Mutating a nanobody against a YgiT-type zinc finger protein

A phenylalanine projects from a strand of the target, a bacterial YgiT-type zinc finger domain-containing protein, and two loops of the starting nanobody gather around its ring. All structures and effects described here are computed predictions, with no binding measured.

Target sequence: MKCMSCKYGEMEEAKTTYFAQLNDCYVIIENVPCMKCSQCGDEFLKSSAAEKIDDILDGIEKIASKIYILDYATAA

Starting nanobody: EVQLVESGGGVVQPGGSLRLSCAASGSSIRDYFMAWYRQAPGKQRELVALITPDGTPASADSVKGRFTISRVNAKDTVYLQMNSLRPEDTALYYCYMKRQRGYRSRDYWGQGTLVTVSS

Backbone model:
């Protein structure tokens, strides 16, 4: 699949780190599956990963910590 | 073109200190998450520390209390202060810059700076 941002690279399966800012905390999710441009580094999440991330974020319990760091494979 | 250039790596004795620097060019770091990752031989790359766009830092448990990340947006530079170094901290340290906009994002990696902790 050709990159829509730069129009020169191909979108390849990769892993990335997802950074979310919620109202009162930050959530960092490591090793998230994505599609990444081989040339410009533009990324987007696959629909299944986006859905799982939404579920993870909905389940975050707010405690004293402002930053949560999770692994995609083990968080759900 | 956005580039990240790390510096400050070297050889140090256990218990010693080093300060890594990451200078960004081609973009301001102001709106980006900045982080340091490291990779030791035969191991997966791991997150060491991150700092949010608003300046909130966090560290991995393995380095908590020993490593401190900071950013100076006016210099487009991120630092990692590494204290009480141990042999297991030996790794190639990478600077990482990420902008997240919903389910789309862009990231940038430096080429790494080597830290060796040995007696």
């Amino acid at each position: 699949m050709k990159c829509m941002s730069c129009k020169y690279g191909e979108m390849e399966e990769a892993k990335t780190t997802y950074f979310a800012q919620l109202n009162d905390c930050y959530v960092i999710i490591e090793n998230v599956p994505c599609m990444k441009c081989s040339q410009c580094g533009d990324e987007f999440l696959k629909s299944s990963a986006a859905e799982k991330i939404d579920d993870i974020l909905d389940g975050i319990e707010k405690i004293a910590s402002k930053i949560y760091i999770l692994d995609y494979a083990t968080a759900a | 073109e956005v580039q990240l250039v790390e510096s400050g790596g070297g050889v140090v004795q256990p218990g010693g200190s080093l300060r890594l620097s990451c200078a960004a060019s081609g973009s301001s770091i102001r709106d980006y998450f900045m982080a340091w990752y490291r990779q030791a031989p035969g191991k997966q790359r791991e997150l060491v520390a991150l700092i949010t766009p608003d300046g909130t830092p966090a560290s991995a448990d393995s380095v908590k209390g020993r490593f401190t990340i900071s950013r100076v947006n006016a210099k487009d530079t991120v630092y990692l202060q590494m204290n009480s170094l141990r042999p297991e901290d030996t790794a190639l340290y990478y600077c990482y810059m990420k902008r997240q906009r919903g389910y789309r994002s862009r990231d940038y990696w430096g080429q790494g700076t080597l830290v060796t902790v040995s007696s």

Numbering runs sequentially along each chain, without an antibody scheme. Each step mutates the best binder so far, called the incumbent.

Step 1 is Lys98Phe, in CDR3. The variant should bind less tightly than the incumbent. The binder's lysine hydrogen bonds to target Thr16 and the Thr17 backbone, lies against Phe19 and forms a salt bridge with Glu43. The variant has no reliable pose, but in this setting the ring may not repay the loss of those polar bonds.

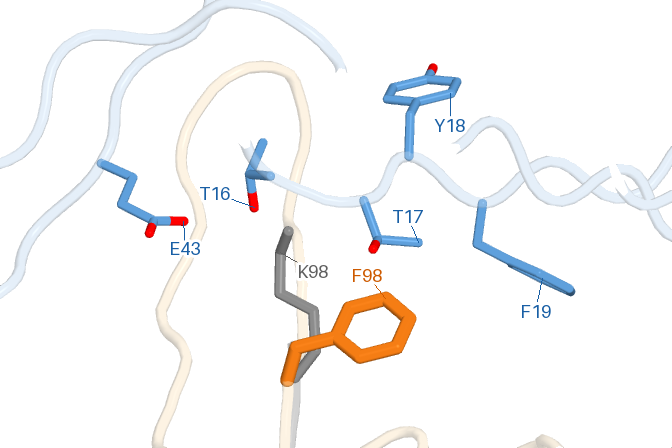
Lys98Phe, with the old side chain gray, the new one orange, and target residues including Thr17, Phe19 and Glu43 blue. The close-ups each come from a single predicted structure, whose polar contacts are dashed; the text counts only contacts that most of the models share.

Step 2 pairs Phe33Ser in CDR1 with Arg106Tyr in CDR3. Modelled with the target, this is seemingly a far weaker binder. Binder Phe33 covers target Phe19 and Tyr26, while Arg106 only grazes the target around Asp42. Serine may be too small and polar for the aromatic patch, but the pose is uncertain and neither mutation is isolated.

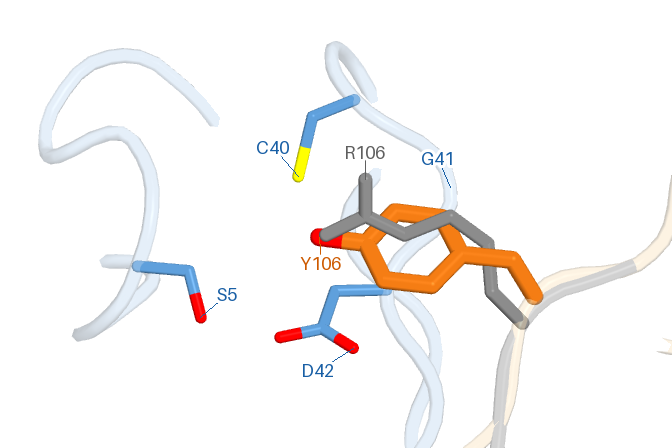
Arg106Tyr beside target Ser5, Cys40, Gly41 and Asp42.

In step 3 the binder carries Phe33Leu and Lys98Phe, and is predicted to outperform the incumbent, which it replaces. Leu33 keeps target Phe19 but releases Tyr26, and Phe98 rests on target Thr17. Binder Thr52 and Pro53 now reach target Phe19, while binder Tyr96 leaves it. Since Lys98Phe alone is unfavorable, the smaller residue at 33 may make room for the ring at 98. A mutation's value can depend on its neighbours.

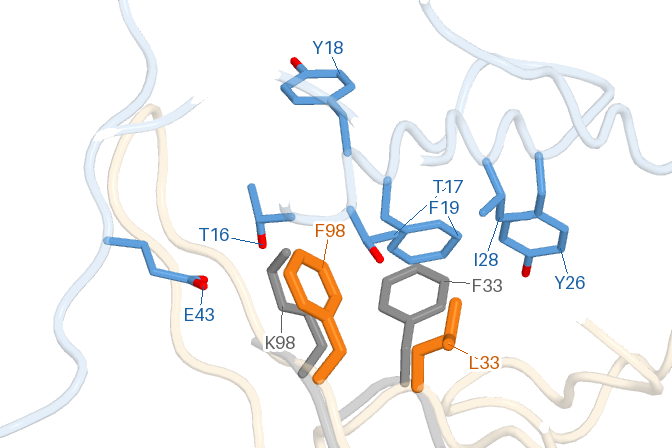
Phe33Leu and Lys98Phe with target Thr17, Phe19, Tyr26 and Glu43.

Step 4 compares Phe98Tyr with the new incumbent. Its predicted binding is far worse. Binder Phe98 sits against target Thr17, and tyrosine adds only a hydroxyl. No dependable pose emerges, but that group may lack room or a hydrogen bonding partner.

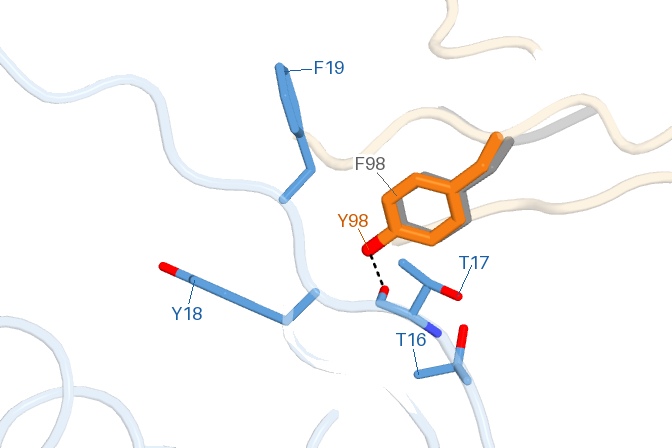
Phe98Tyr near target Thr16, Thr17, Tyr18 and Phe19.

Step 5, Leu33Tyr, should bind much less tightly than the incumbent. The leucine touches target Phe19, whereas the tyrosine cannot be placed with confidence. Together with step 1, this suggests that an aromatic ring at binder position 33 crowds the interface when position 98 also holds one.

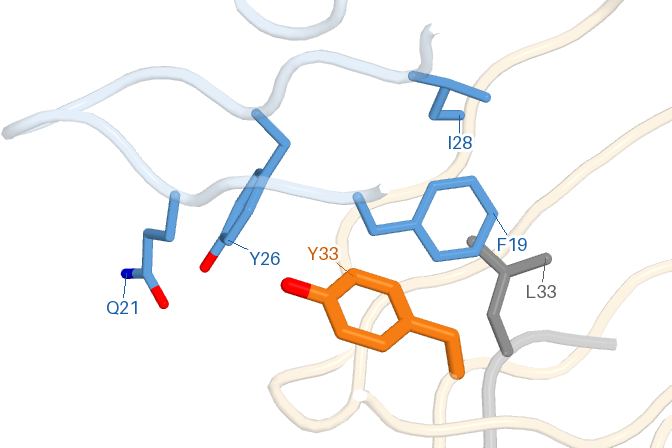
Leu33Tyr beside target Phe19, Gln21, Tyr26 and Ile28.

Step 6 combines Thr56Asn in CDR2 with Asp107Gln in CDR3. The modelled variant is seemingly a stronger binder and becomes the incumbent. Binder Asp107 pairs with target Lys36 but lies near the like charge of target Glu43. Neutral glutamine gives up the salt bridge and hydrogen bonds to the target's Glu43 and Lys15 backbone. Binder Thr56 leans on target Tyr26 and Ile67, whereas asparagine only brushes Tyr26. Relief of repulsion is a plausible explanation, though neither mutation is tested alone.

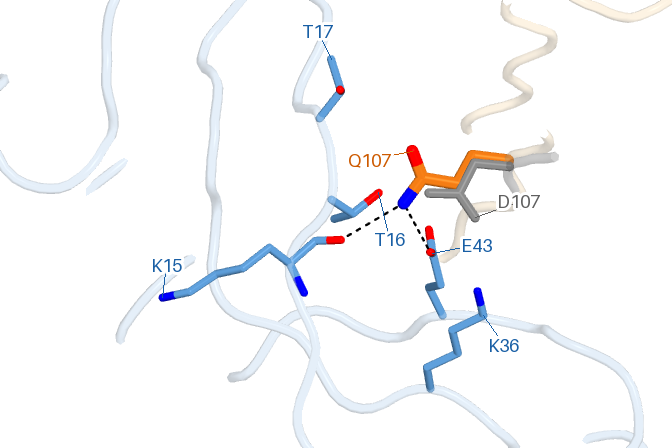
Asp107Gln with target Lys15, Lys36 and Glu43.

In step 7 the binder carries Tyr103Leu and Gln107His, both in CDR3, and is predicted to fall far short of the incumbent. Tyr103 pairs its backbone with target Leu45 and nestles against that residue and target Ala50. Leucine may fill this space poorly, or histidine may miss the glutamine's hydrogen bonds. Without a trustworthy pose, both remain possible.

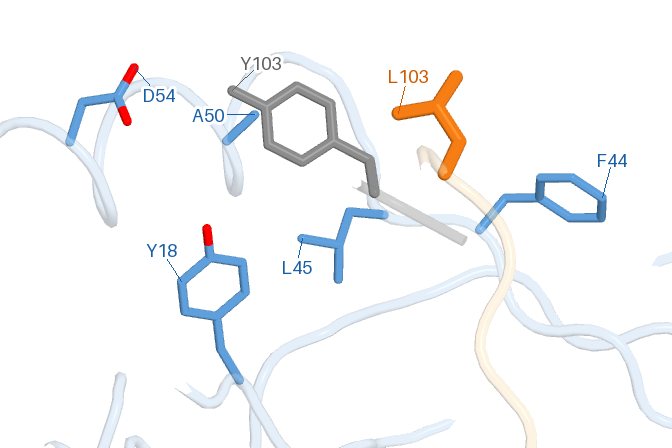
Tyr103Leu, laid onto the earlier design's pose, near target Leu45, Ala50 and Asp54.

Step 8 weighs the CDR3 mutations Arg104Lys and Arg106Lys against the incumbent. Predicted binding is about equal, so the arginines stay. Both lysines preserve the salt bridges to target Asp42, with 104 still against target Phe44 and 106 still bonded to the target's Cys40 backbone. Positive charge appears to matter more here than which side chain supplies it.

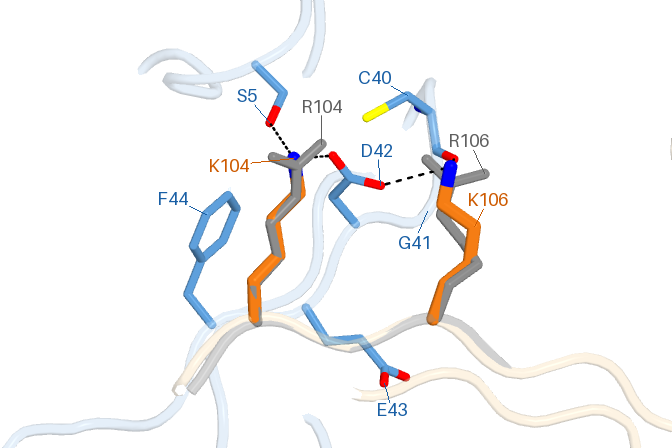
Arg104Lys and Arg106Lys around target Cys40, Asp42 and Phe44.

Step 9, Ala58Tyr in CDR2, should bind less tightly than the incumbent. The alanine fits against target Tyr26, Lys66 and Ile67. Tyrosine keeps Ile67 and reaches target Ile69, but binder Leu47 and Leu50 both lose target Ile67, and Leu50 also loses target Tyr26. The larger ring seems to disturb its neighbours' packing, despite some new contacts elsewhere.

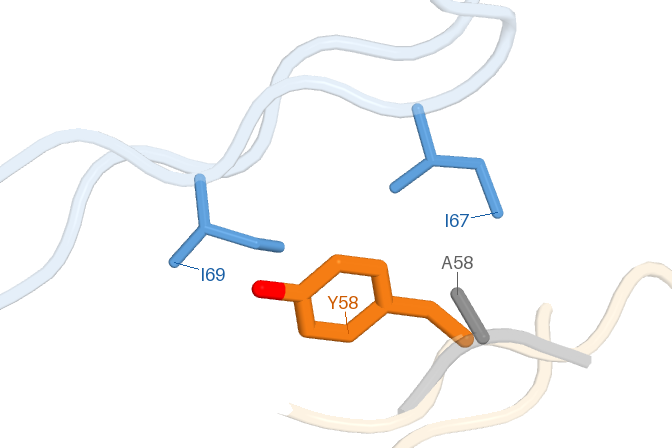
Ala58Tyr beside target Ile67 and Ile69, with the old binder laid onto the new pose.

Step 10 brings Gln100Gly and Gln107Thr into CDR3. In the model, this appears to be a much weaker binder. Gln100 lies across target Tyr18 and Phe19 and hydrogen bonds to the latter's backbone. Glycine has no side chain to do this, and threonine at 107 may be too short to span target Lys15 and Glu43. The pose is unresolved, and either loss could matter.

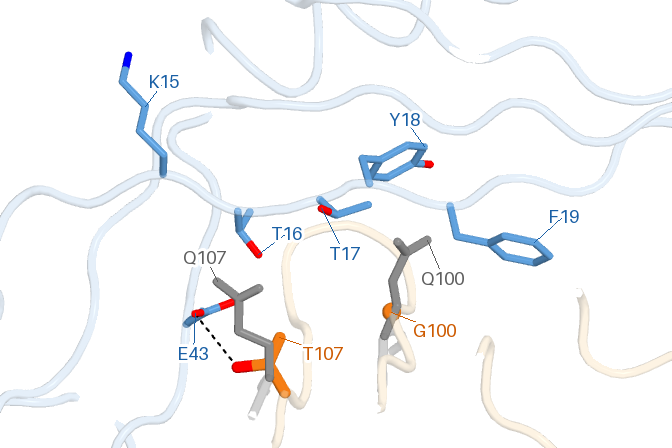
Gln100Gly and Gln107Thr with target Lys15, Tyr18, Phe19 and Glu43.

In step 11 the binder carries Ala58Thr and Tyr96Ser, and is expected to underperform the incumbent by a wide margin. Tyr96, in CDR3, hydrogen bonds to target Thr17, probably beyond serine's reach. Branched threonine might also crowd the alanine's niche by target Ile67. No reliable structure separates these ideas.

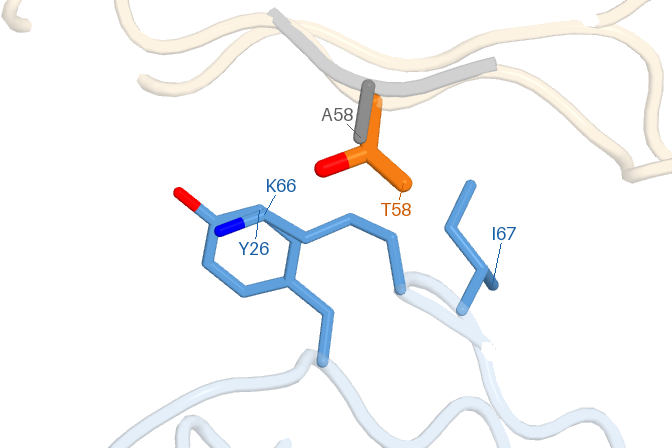
Ala58Thr, laid onto the earlier design's pose, beside target Tyr26, Lys66 and Ile67.

Step 12 sets Leu33Val with Asn56Ile against the incumbent. Its computed binding is far worse. Val33 still touches target Phe19, and Ile56 packs against target Tyr26 and Ile67, where asparagine hardly engages. Among other shifts, binder Leu47 loses target Ile67 and binder Leu50 loses target Tyr26. These mixed changes do not explain so large a drop.

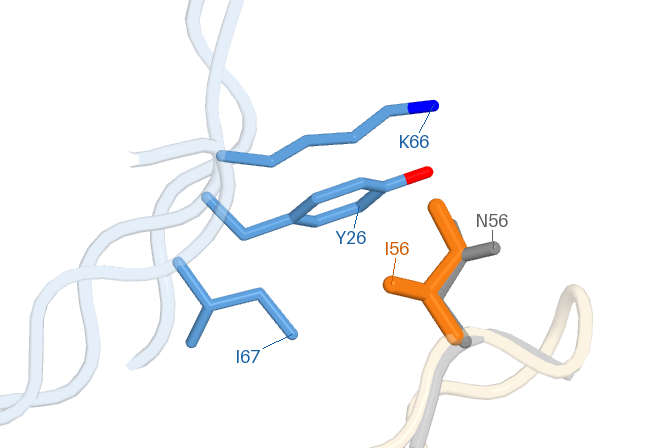
Asn56Ile near target Tyr26, Lys66 and Ile67, with the old binder laid onto the new pose.

Step 13, Ser105Thr in CDR3, should bind more tightly than the incumbent and is carried forward. Both residues hydrogen bond to target Thr16 and Glu43 and pair with the Glu43 backbone. Nearby, binder Tyr103 gains packing against target Tyr18, as does binder Arg104 against target Asp42. Threonine favors extended backbones, so it may steady this stretch while keeping the hydroxyl.

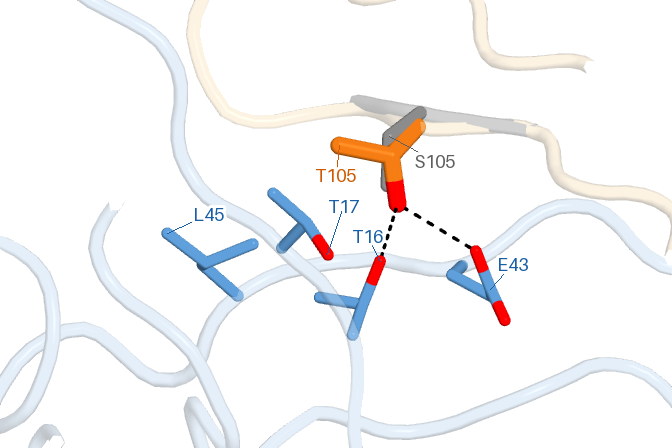
Ser105Thr with target Thr16, Thr17, Glu43 and Leu45.

Step 14 joins Tyr103Phe with Thr105Asn. Modelled in the complex, the variant is seemingly a weaker binder. Phe103 keeps target Leu45 and Ala50 but loses target Tyr18 and, lacking a hydroxyl, the hydrogen bond to target Asp54. Asn105 retains the backbone pairing with target Glu43 but trades the side chain bond there for one to the target's Thr17 backbone. Either change could account for the decline.

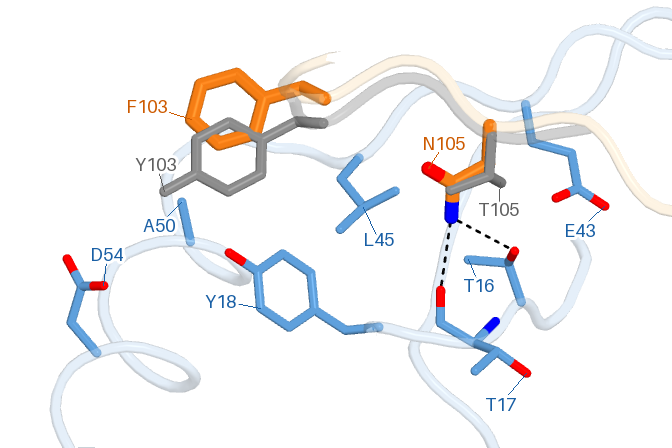
Tyr103Phe and Thr105Asn among target Thr16, Tyr18, Glu43, Leu45 and Asp54.

In step 15 the binder carries Thr105Ser and Gln107His, and is predicted to trail the incumbent badly. No convincing pose is found. Serine at 105 gave a sound pose earlier, so suspicion falls mainly on histidine, which may not reproduce the glutamine's bonds to target Lys15 and Glu43.

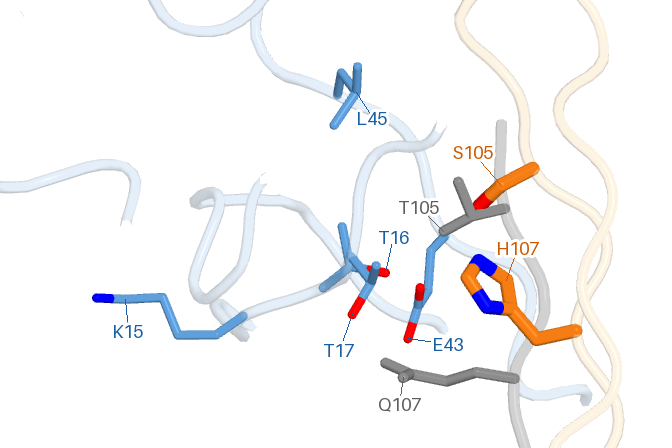
Thr105Ser and Gln107His near target Lys15, Thr16 and Glu43.

Step 16 compares Tyr96Leu plus Arg106Tyr with the incumbent. Its predicted binding is far worse. Leucine cannot keep the hydrogen bond from binder Tyr96 to target Thr17, and tyrosine cannot keep the salt bridge from binder Arg106 to target Asp42. Both losses may contribute, though the variant's placement is uncertain.

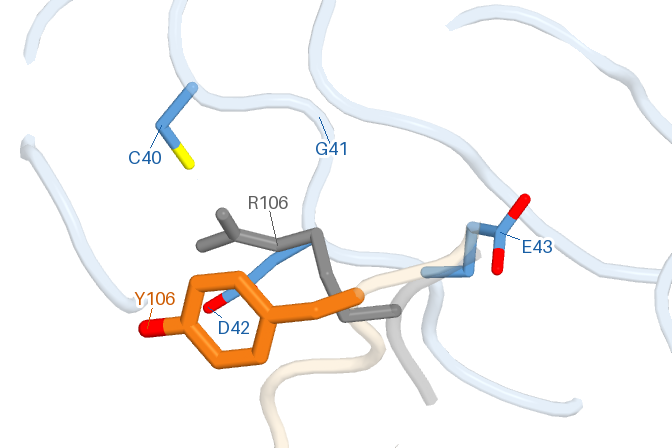
Arg106Tyr, laid onto the earlier design's pose, beside target Cys40, Gly41, Asp42 and Glu43.

The best design overall comes from step 13. It carries Phe33Leu, Thr56Asn, Lys98Phe, Ser105Thr and Asp107Gln, and is predicted to bind far better than the starting nanobody.

Final nanobody: EVQLVESGGGVVQPGGSLRLSCAASGSSIRDYLMAWYRQAPGKQRELVALITPDGNPASADSVKGRFTISRVNAKDTVYLQMNSLRPEDTALYYCYMFRQRGYRTRQYWGQGTLVTVSS

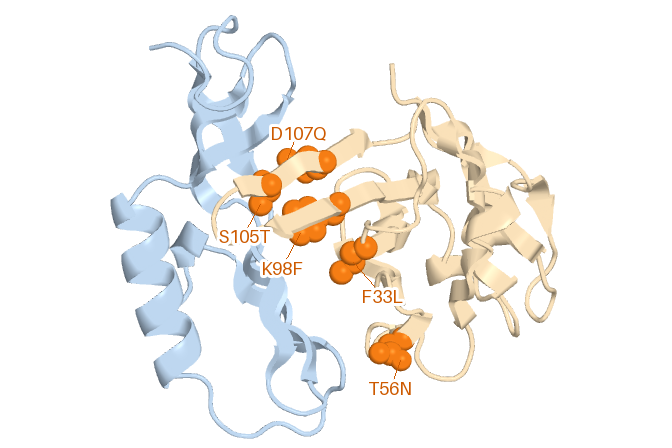
The final complex, with the target pale blue, the binder pale orange and the side chains that differ from the start as orange spheres.

Against this target, the predictions favor a CDR3 that pairs its backbone with the strand holding target Glu43 and Leu45. Along that stretch of the binder, they favor tyrosine at 103 to reach target Asp54, positive charges at 104 and 106 around target Asp42, threonine at 105, and neutral glutamine at 107 beside target Glu43. Binder Tyr96 and Gln100 supply long hydrogen bonding side chains for target Thr17 and the Phe19 backbone.

For packing, the predictions favor leucine at binder position 33 against target Phe19, together with phenylalanine at 98. A small alanine at 58 appears to let binder Leu47 and Leu50 cover the target's Tyr26, Ile28, Ile67 and Ile69. The clearest binder changes to avoid are tyrosine at 58 or 98 and aromatic rings at both 33 and 98. Histidine at 107, tyrosine at 106 and shortened side chains at 96 or 100 also look unfavorable, as do serine and valine at 33, although that evidence comes only from paired mutations.